# Shaping an antibody interface on a bacterial galactosyldiacylglycerol synthase

The binder, an antibody Fv, covered a patch of bacterial galactosyldiacylglycerol synthase where nonpolar helical side chains and a strand tryptophan lay among acidic residues. All structures and changes in binding described here were computed, and none was measured.

Target sequence, possibly a single domain: MITLKNKDTSETIGEITEAQLQFLRDQLEEESLEDNNYWLNRAMLEVLREQGADAELLKLLESAMASKDDIEIEW

Starting binder: VH: QVQLVESGGGVVKPGGSLRVSCVVSGFTFSRSIMHWVRQAPGKGLEWVSSIIGSGSYTNYAESVKGRFTISRDNAKNSLYLQMNSLRAEDTAVYYCARREPRRVNSLMLYPWGQGTLVTVSS VL: QAVVTQPPSVSGAPGQRVIISCTGSGSNIGRLRYVHWYQQLPGTAPKLLIYGNKPASSGVPDRFSGSKSGTSASLAITGLQAEDEADYYCQSLQRSTFVVFGGGTKLTVL

Co-folded model of the target and the binder:
């Protein structure tokens, strides 16, 4: 299990599996290979849904974004 | 072999309506995020609207919200922009463009159509 | 307020190096916010030139390169040639939408 955090608030978002992290890596590009973070907005969450993100992962990300327009996640 | 062809531009009076279209080939349209981008004569590029492959999520520039509607017909490989309550400042070449699908967060636009001119004039 | 600023014009002589800047804020240019560059020849649609720091295709000459530092990005063109005369646009992300463009830079080759 891998702990996701909100980089801006340092709050724990939740735990994800290695497979869920690999899905994010397959769909998203890092700026540097050493980086363990992604910036996401609501439009990107909808695209991740279309690309087959599992419901647990989406619920976790949607809950972490709450009413905001974007989030930076890290692990 | 990838082609995006806009059509439906023309001259319309202020307050009028017009629909522009983009017919595509050479890629899987139903899985592609599509955009409308406009360019007023002698001016820069302005993003107008986006729609995801299913059509279930759309977004608009503030300058066109409530007046413009983006839609798609995946069976016809066609993207549409319905423009209502047109104003002089909507005069522009309207381009359709695909979000290149490699990565969700890169959001680069490739390829682009050649554009269709909409002129809003009394 | 998601404004991205480019100089209105830049010029250079053949063979020289020019830099076109693209300046924003942390909300649209910065870490994890990719910047892309488009070339627009007169009377034509824009063409993707650079995505991030990579050429869009093998047809893009090596003399075009992109970089990003802080809230600014740069397009560098080395070995300037007459056919490089065009308008250049940077494109970044906006929090509430997909895309924001810079105002454009007209490159003149002297």
């Amino acid at each position: 299990m891998i702990t996701l955090k909100n980089k801006d608030t340092s709050e724990t978002i939740g735990e994800i599996t290695e497979a869920q992290l690999q899905f994010l890596r397959d769909q998203l590009e890092e700026e540097s290979l050493e980086d363990n973070n992604y910036w996401l907005n609501r439009a990107m969450l909808e695209v991740l849904r279309e690309q087959g993100a599992d419901a647990e992962l989406l619920k976790l990300l949607e809950s972490a974004m709450a009413s905001k327009d974007d989030i930076e996640i890290e692990w | 072999q990838v082609q995006l062809v806009e059509s439906g531009g023309g001259v319309v009076k202020p307050g009028g309506s017009l629909r522009v279209s983009c017919v595509v080939s050479g890629f899987t349209f139903s899985r592609s995020i599509m955009h409308w981008v406009r360019q007023a004569p002698g001016k820069g590029l302005e993003w107008v609207s986006s729609i995801i492959g299913s059509g279930s999520y759309t977004n608009y520039a503030e300058s066109v919200k409530g007046r413009f509607t983006i839609s798609r017909d995946n069976a016809k490989n066609s993207l549409y922009l319905q423009m209502n309550s047109l104003r002089a400042e909507d005069t522009a070449v309207y381009y359709c463009a695909r979000r290149e699908p490699r990565r969700v967060n890169s959001l680069m636009l490739y390829p682009w159509g050649q554009g269709t001119l909409v002129t809003v004039s009394s | 307020q998601a404004v991205v600023t480019q100089p209105p014009s830049v010029s250079g002589a053949p063979g020289q190096r020019v830099i076109i800047s693209c300046t924003g804020s942390g909300s649209n240019i910065g870490r994890l916010r990719y910047v892309h560059w488009y070339q627009q020849l007169p009377g034509t649609a824009p063409k993707l030139l650079i995505y991030g720091n990579k050429p869009a295709s093998s047809g893009v000459p090596d003399r075009f390169s992109g970089s990003k530092s802080g809230t600014s990005a740069s397009l560098a063109i080395t070995g300037l040639q007459a056919e490089d005369e065009a308008d250049y646009y940077c494109q970044s992300l906006q929090r509430s939408t997909f895309v924001v463009f810079g105002g454009g830079t007209k490159l003149t080759v002297l």

Binder residues are marked HC (heavy chain) or LC (light chain), and unmarked residues belong to the target. Numbering is sequential along each chain. Each variant was compared with the template, the best design up to that point.

## 1. HC R31L, HC Y57H and HC N105W

These substitutions brought a large predicted loss. HC R31 had only grazed Q51, but HC Y57 had rested on A43 and E46, while HC N105 had packed against L28 and M44 and hydrogen-bonded to the E29 backbone. Tryptophan may have crowded that site, although the variant could not be docked reliably.

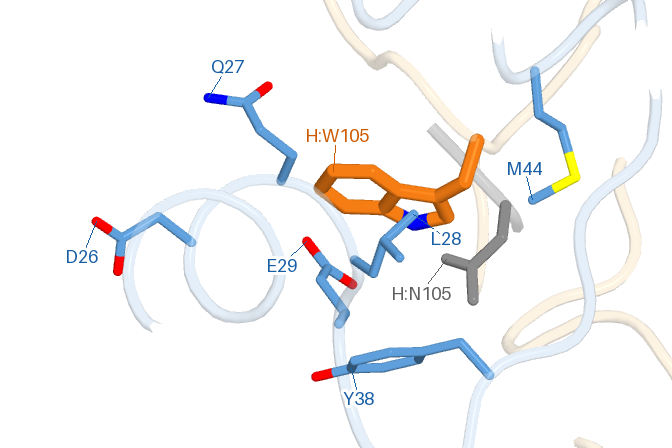
HC N105W near target L28, E29 and M44, with the old side chain gray, the new one orange and target residues blue. Only one of the repeated predictions is pictured each time, with dashes for its possible hydrogen bonds; the text follows the consensus of the predictions, so the two can differ.

## 2. HC I52R, HC Y57P and LC F98R

The predicted loss was large, and the binding pose was uncertain. HC I52 had leaned on E50 and LC F98 on A43. With HC Y57 also replaced, both aromatic rings over A43 were gone, which plausibly left this nonpolar spot poorly covered.

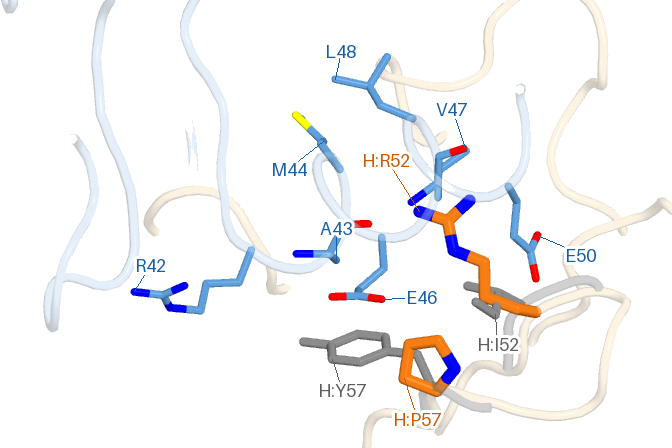
HC I52R and HC Y57P, laid onto the template's pose, near target A43, E46 and E50.

## 3. HC V104F, LC L32V and LC R95Y

A predicted loss followed, with no dependable model of the complex. HC V104, in CDR-H3, had nestled among Q27, L28, M44 and V47, where phenylalanine may have been too bulky. LC L32 had lain against W39 and its neighbors, and tyrosine could not reproduce LC R95's salt bridge to D70.

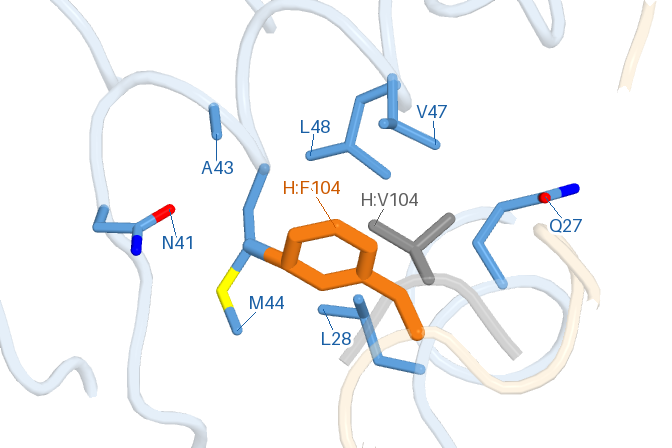
HC V104F beside target Q27, L28, M44 and V47.

## 4. HC I52T and HC Y57W

Predicted binding was essentially unchanged, and the template stayed. HC T52 kept the packing on E50 and added a hydrogen bond to it. HC W57 covered A43 and E46 as tyrosine had, suggesting that either large ring could serve.

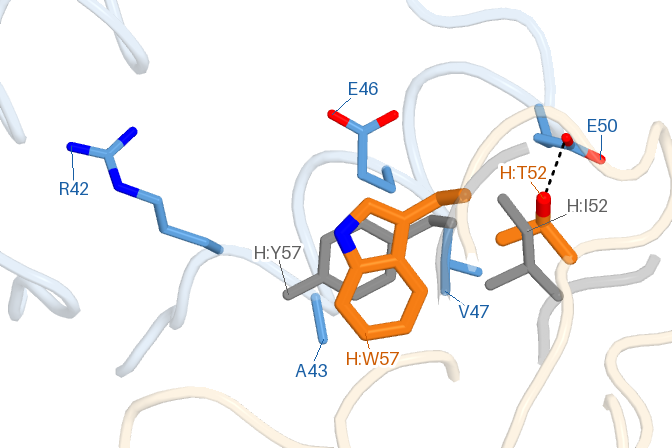
HC I52T and HC Y57W facing target A43, E46 and E50.

## 5. HC I52L and HC Y57R

This pair gave a large predicted loss. No trustworthy pose emerged to show what became of the contacts with A43, E46 and E50. Leucine preserved nonpolar character in CDR-H2, whereas arginine removed a ring and put positive charge near R42, a possible liability.

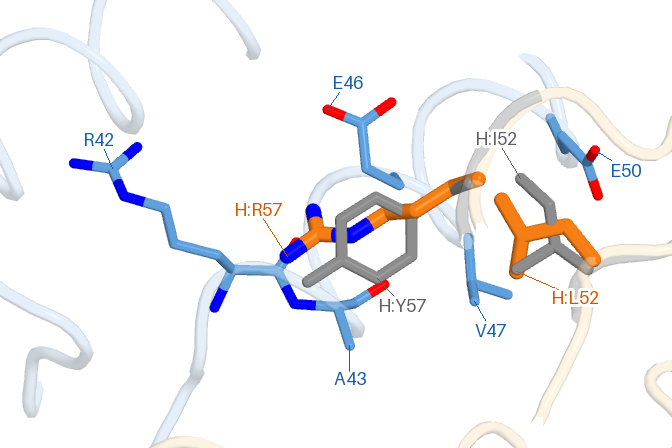
HC I52L and HC Y57R, overlaid on the template's pose, beside target R42, A43, E46 and E50.

## 6. HC G53A, LC S96N and LC T97S

The result was a predicted gain, making this variant the template. HC A53 formed a backbone hydrogen bond to E50, which glycine had hardly reached, and HC V104 added packing on L48. LC N96 still only brushed D69, and LC S97 kept the backbone bond to N41. The added contacts may have helped, but no substitution was tested alone.

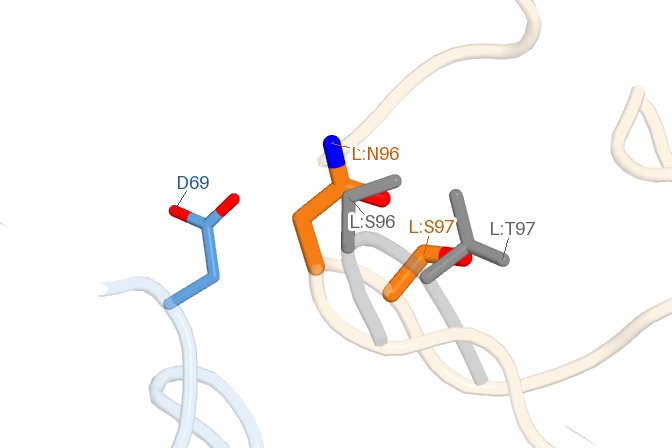
LC S96N and LC T97S, shown with target D69.

## 7. HC N105T, LC L32G and LC F98P

Together these produced a large predicted loss and an unresolved pose. HC N105 had bonded to the E29 backbone, LC L32 had packed on N37, Y38, W39 and E72, and LC F98 had covered A43 and V47. All three side chains shrank, so lost packing was a possible cause.

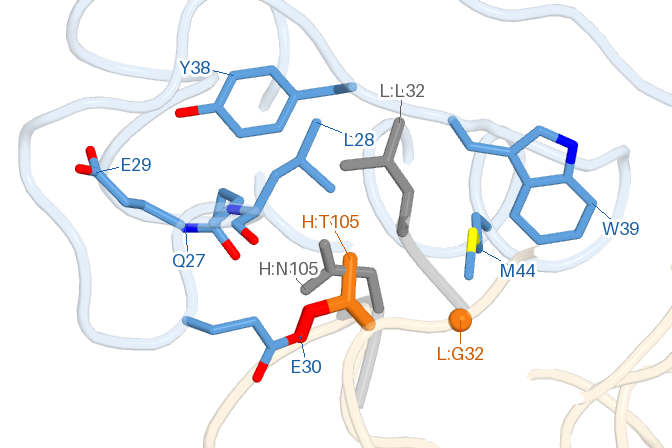
HC N105T and LC L32G with target L28, E29, W39 and M44.

## 8. HC Y57E and LC Q94L

The variant registered a predicted loss and could not be placed with confidence. Glutamate replaced the ring on A43 and E46, inviting repulsion from the latter. LC Q94 had bonded to N41 through its backbone, which leucine could in principle also do.

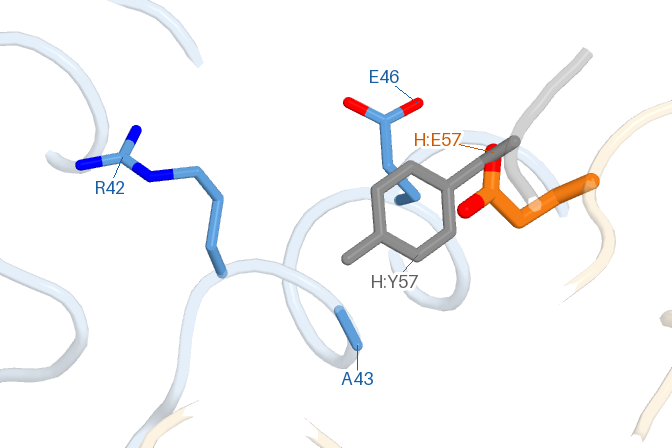
HC Y57E next to target R42, A43 and E46.

## 9. LC R33F and LC Y34H

Neither gain nor loss was predicted, so the template was retained. LC F33 stayed on W39 and also reached E31. LC H34 kept bonds to E29 and E31 but dropped the one to E30, while LC L32 lost its grip on E31, Y38 and W39. These exchanges in CDR-L1 apparently balanced.

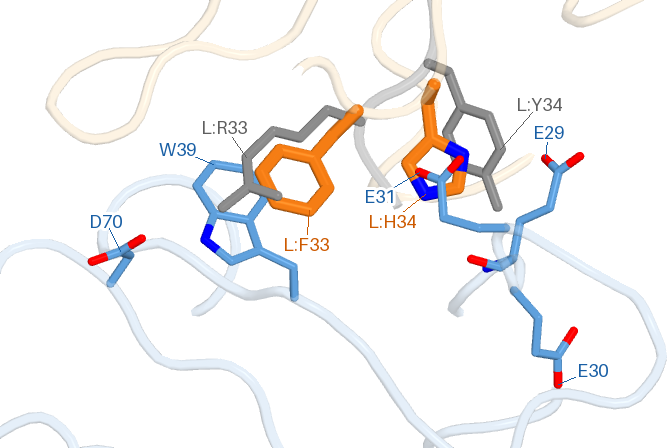
LC R33F and LC Y34H near target E29, E30, E31 and W39.

## 10. HC R99M and LC L32G

A predicted gain made this the next template. HC R99 had scarcely touched V47, and neither new residue held a steady contact, so LC L32's packing around W39 disappeared. Elsewhere, HC I52 reached E46 and LC R31 formed a salt bridge with D8, while contacts with L48 and E29 were lost. The contacts did not clearly explain the gain, but LC L32G alone now seemed an unlikely cause of variant 7's loss.

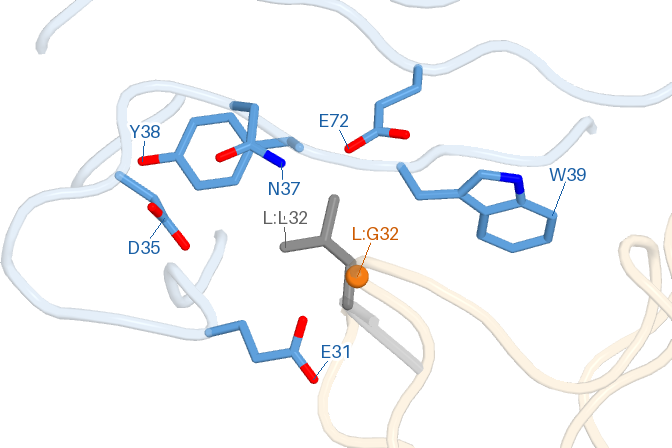
LC L32G beside target N37, Y38, W39 and E72.

## 11. HC I52L and HC P101A

These yielded a predicted gain and were carried forward. The pose shifted: HC L52 packed on R42 and E46, where isoleucine had met E46 and E50, and HC A101 found V47, where proline had made no lasting contact. HC I33 moved from V47 to A43 and E46, HC Y57 reached R42, and the backbone bonds from HC A53 and HC S54 to E50 vanished. Packing along the helix may have outweighed those bonds. The result also cast suspicion on HC Y57R in variant 5, although the template had differed.

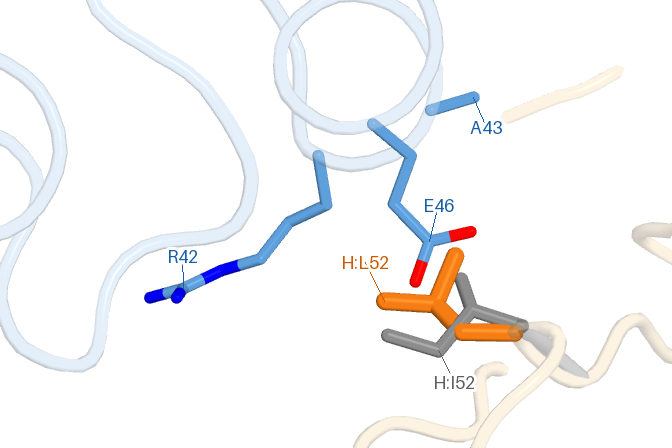
HC I52L near target R42, A43 and E46, with the old binder laid onto the new pose.

## 12. HC R102E, LC R33V and LC N53K

This combination led to a predicted loss. LC V33 still touched W39, and LC K53 gained a salt bridge to E31, but LC N96 lost a backbone bond to D70. HC position 102 made no steady contact before or after, though its charge reversal may have suited the acidic target poorly.

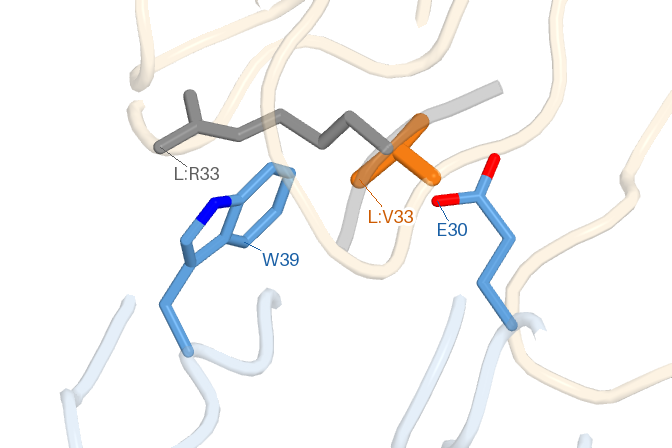
LC R33V with target E30 and W39.

## 13. HC V104A and LC G30R

Here the predicted loss was large. HC A104 kept M44, V47 and L48 and hydrogen-bonded to Q27, but gave up packing on Q27 and L28. LC R30 added a salt bridge to E72, while the bonds from HC R103 to Q27 and LC N96 to D70 disappeared. Alongside variant 3, this suggested that valine was about the size the site needed.

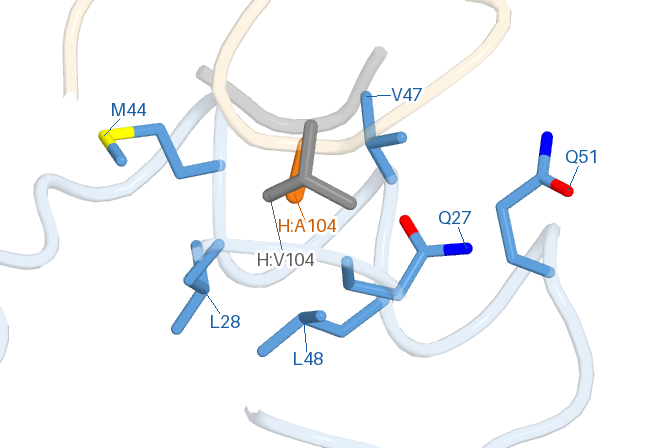
HC V104A among target Q27, L28, M44, V47 and L48.

## 14. HC L107I and LC F98H

A large predicted loss resulted. HC I107 packed on A43, M44 and V47, which leucine had only skimmed. However, the smaller, more polar LC H98 kept A43 while losing N41, and the same bonds to Q27 and D70 were lost. Extra packing evidently did not guarantee a predicted gain.

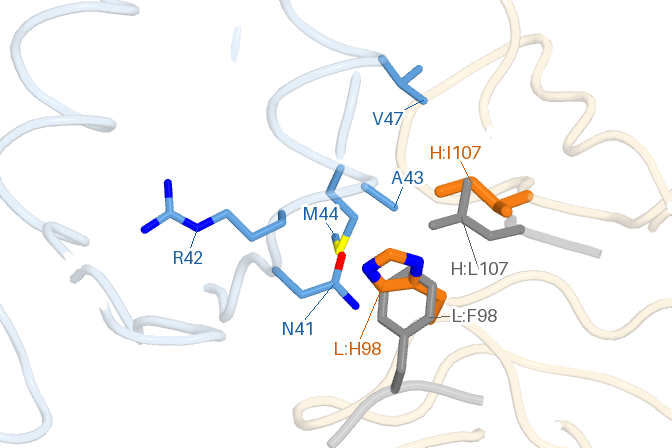
HC L107I and LC F98H facing target N41, A43, M44 and V47.

## 15. HC L107I and LC R33F

The outcome was a predicted loss. In a shifted pose, HC I107 merely grazed M44, and LC F33 remained on W39. LC L93 left W39, HC R103 lost its Q27 bond, and LC R31 traded D35 for E72. Since LC R33F had appeared in neutral variant 9, HC L107I was the likelier cause, though never isolated.

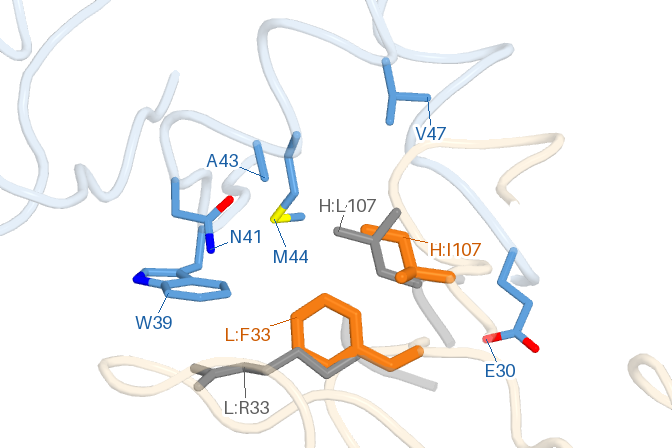
LC R33F and HC L107I with target W39, A43, M44 and V47.

## What the target favored

Variant 11 was the best overall, with a confidently modelled interface and a large predicted gain over the start. It carried HC I52L, G53A, R99M and P101A, plus LC L32G, S96N and T97S.

Final binder: VH: QVQLVESGGGVVKPGGSLRVSCVVSGFTFSRSIMHWVRQAPGKGLEWVSSILASGSYTNYAESVKGRFTISRDNAKNSLYLQMNSLRAEDTAVYYCARMEARRVNSLMLYPWGQGTLVTVSS VL: QAVVTQPPSVSGAPGQRVIISCTGSGSNIGRGRYVHWYQQLPGTAPKLLIYGNKPASSGVPDRFSGSKSGTSASLAITGLQAEDEADYYCQSLQRNSFVVFGGGTKLTVL

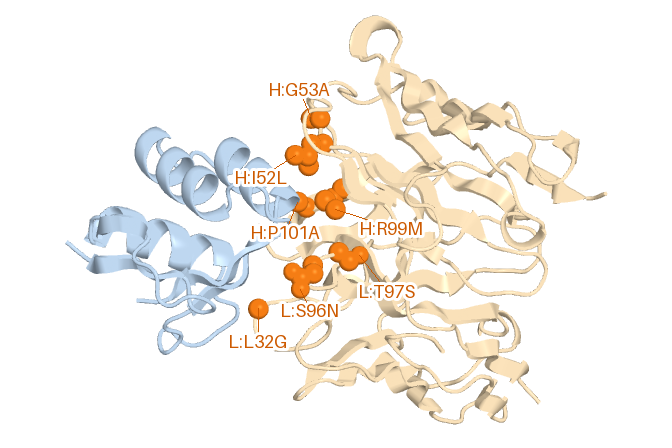
The final complex, with the target pale blue, the binder pale orange and side chains that differ from the start as orange spheres.

The predictions favored nonpolar packing on the helices. HC V104 fitted among Q27, L28, M44, V47 and L48, with a small alanine at HC 101 on V47. Aliphatic HC I33, L52 and M99 and aromatic HC Y57 and LC F98 covered the stretch from N41 to E46, while LC R33 and L93 lay on W39.

Around this core, the models favored polar and basic partners. HC R103 and N105 bonded to the backbone from Q27 to E29, and the LC N96 backbone to D70. LC R31 paired with E29 and D35, LC K68 with E30, and LC R95 with D8 and E72.

Because substitutions always came in groups, the cautions remained inferences. The predictions argued against resizing HC V104, replacing HC N105, L107 or LC F98, giving up the large ring at HC 57, or adding acidic side chains. New salt bridges did not rescue variants that lost packing or backbone bonds elsewhere.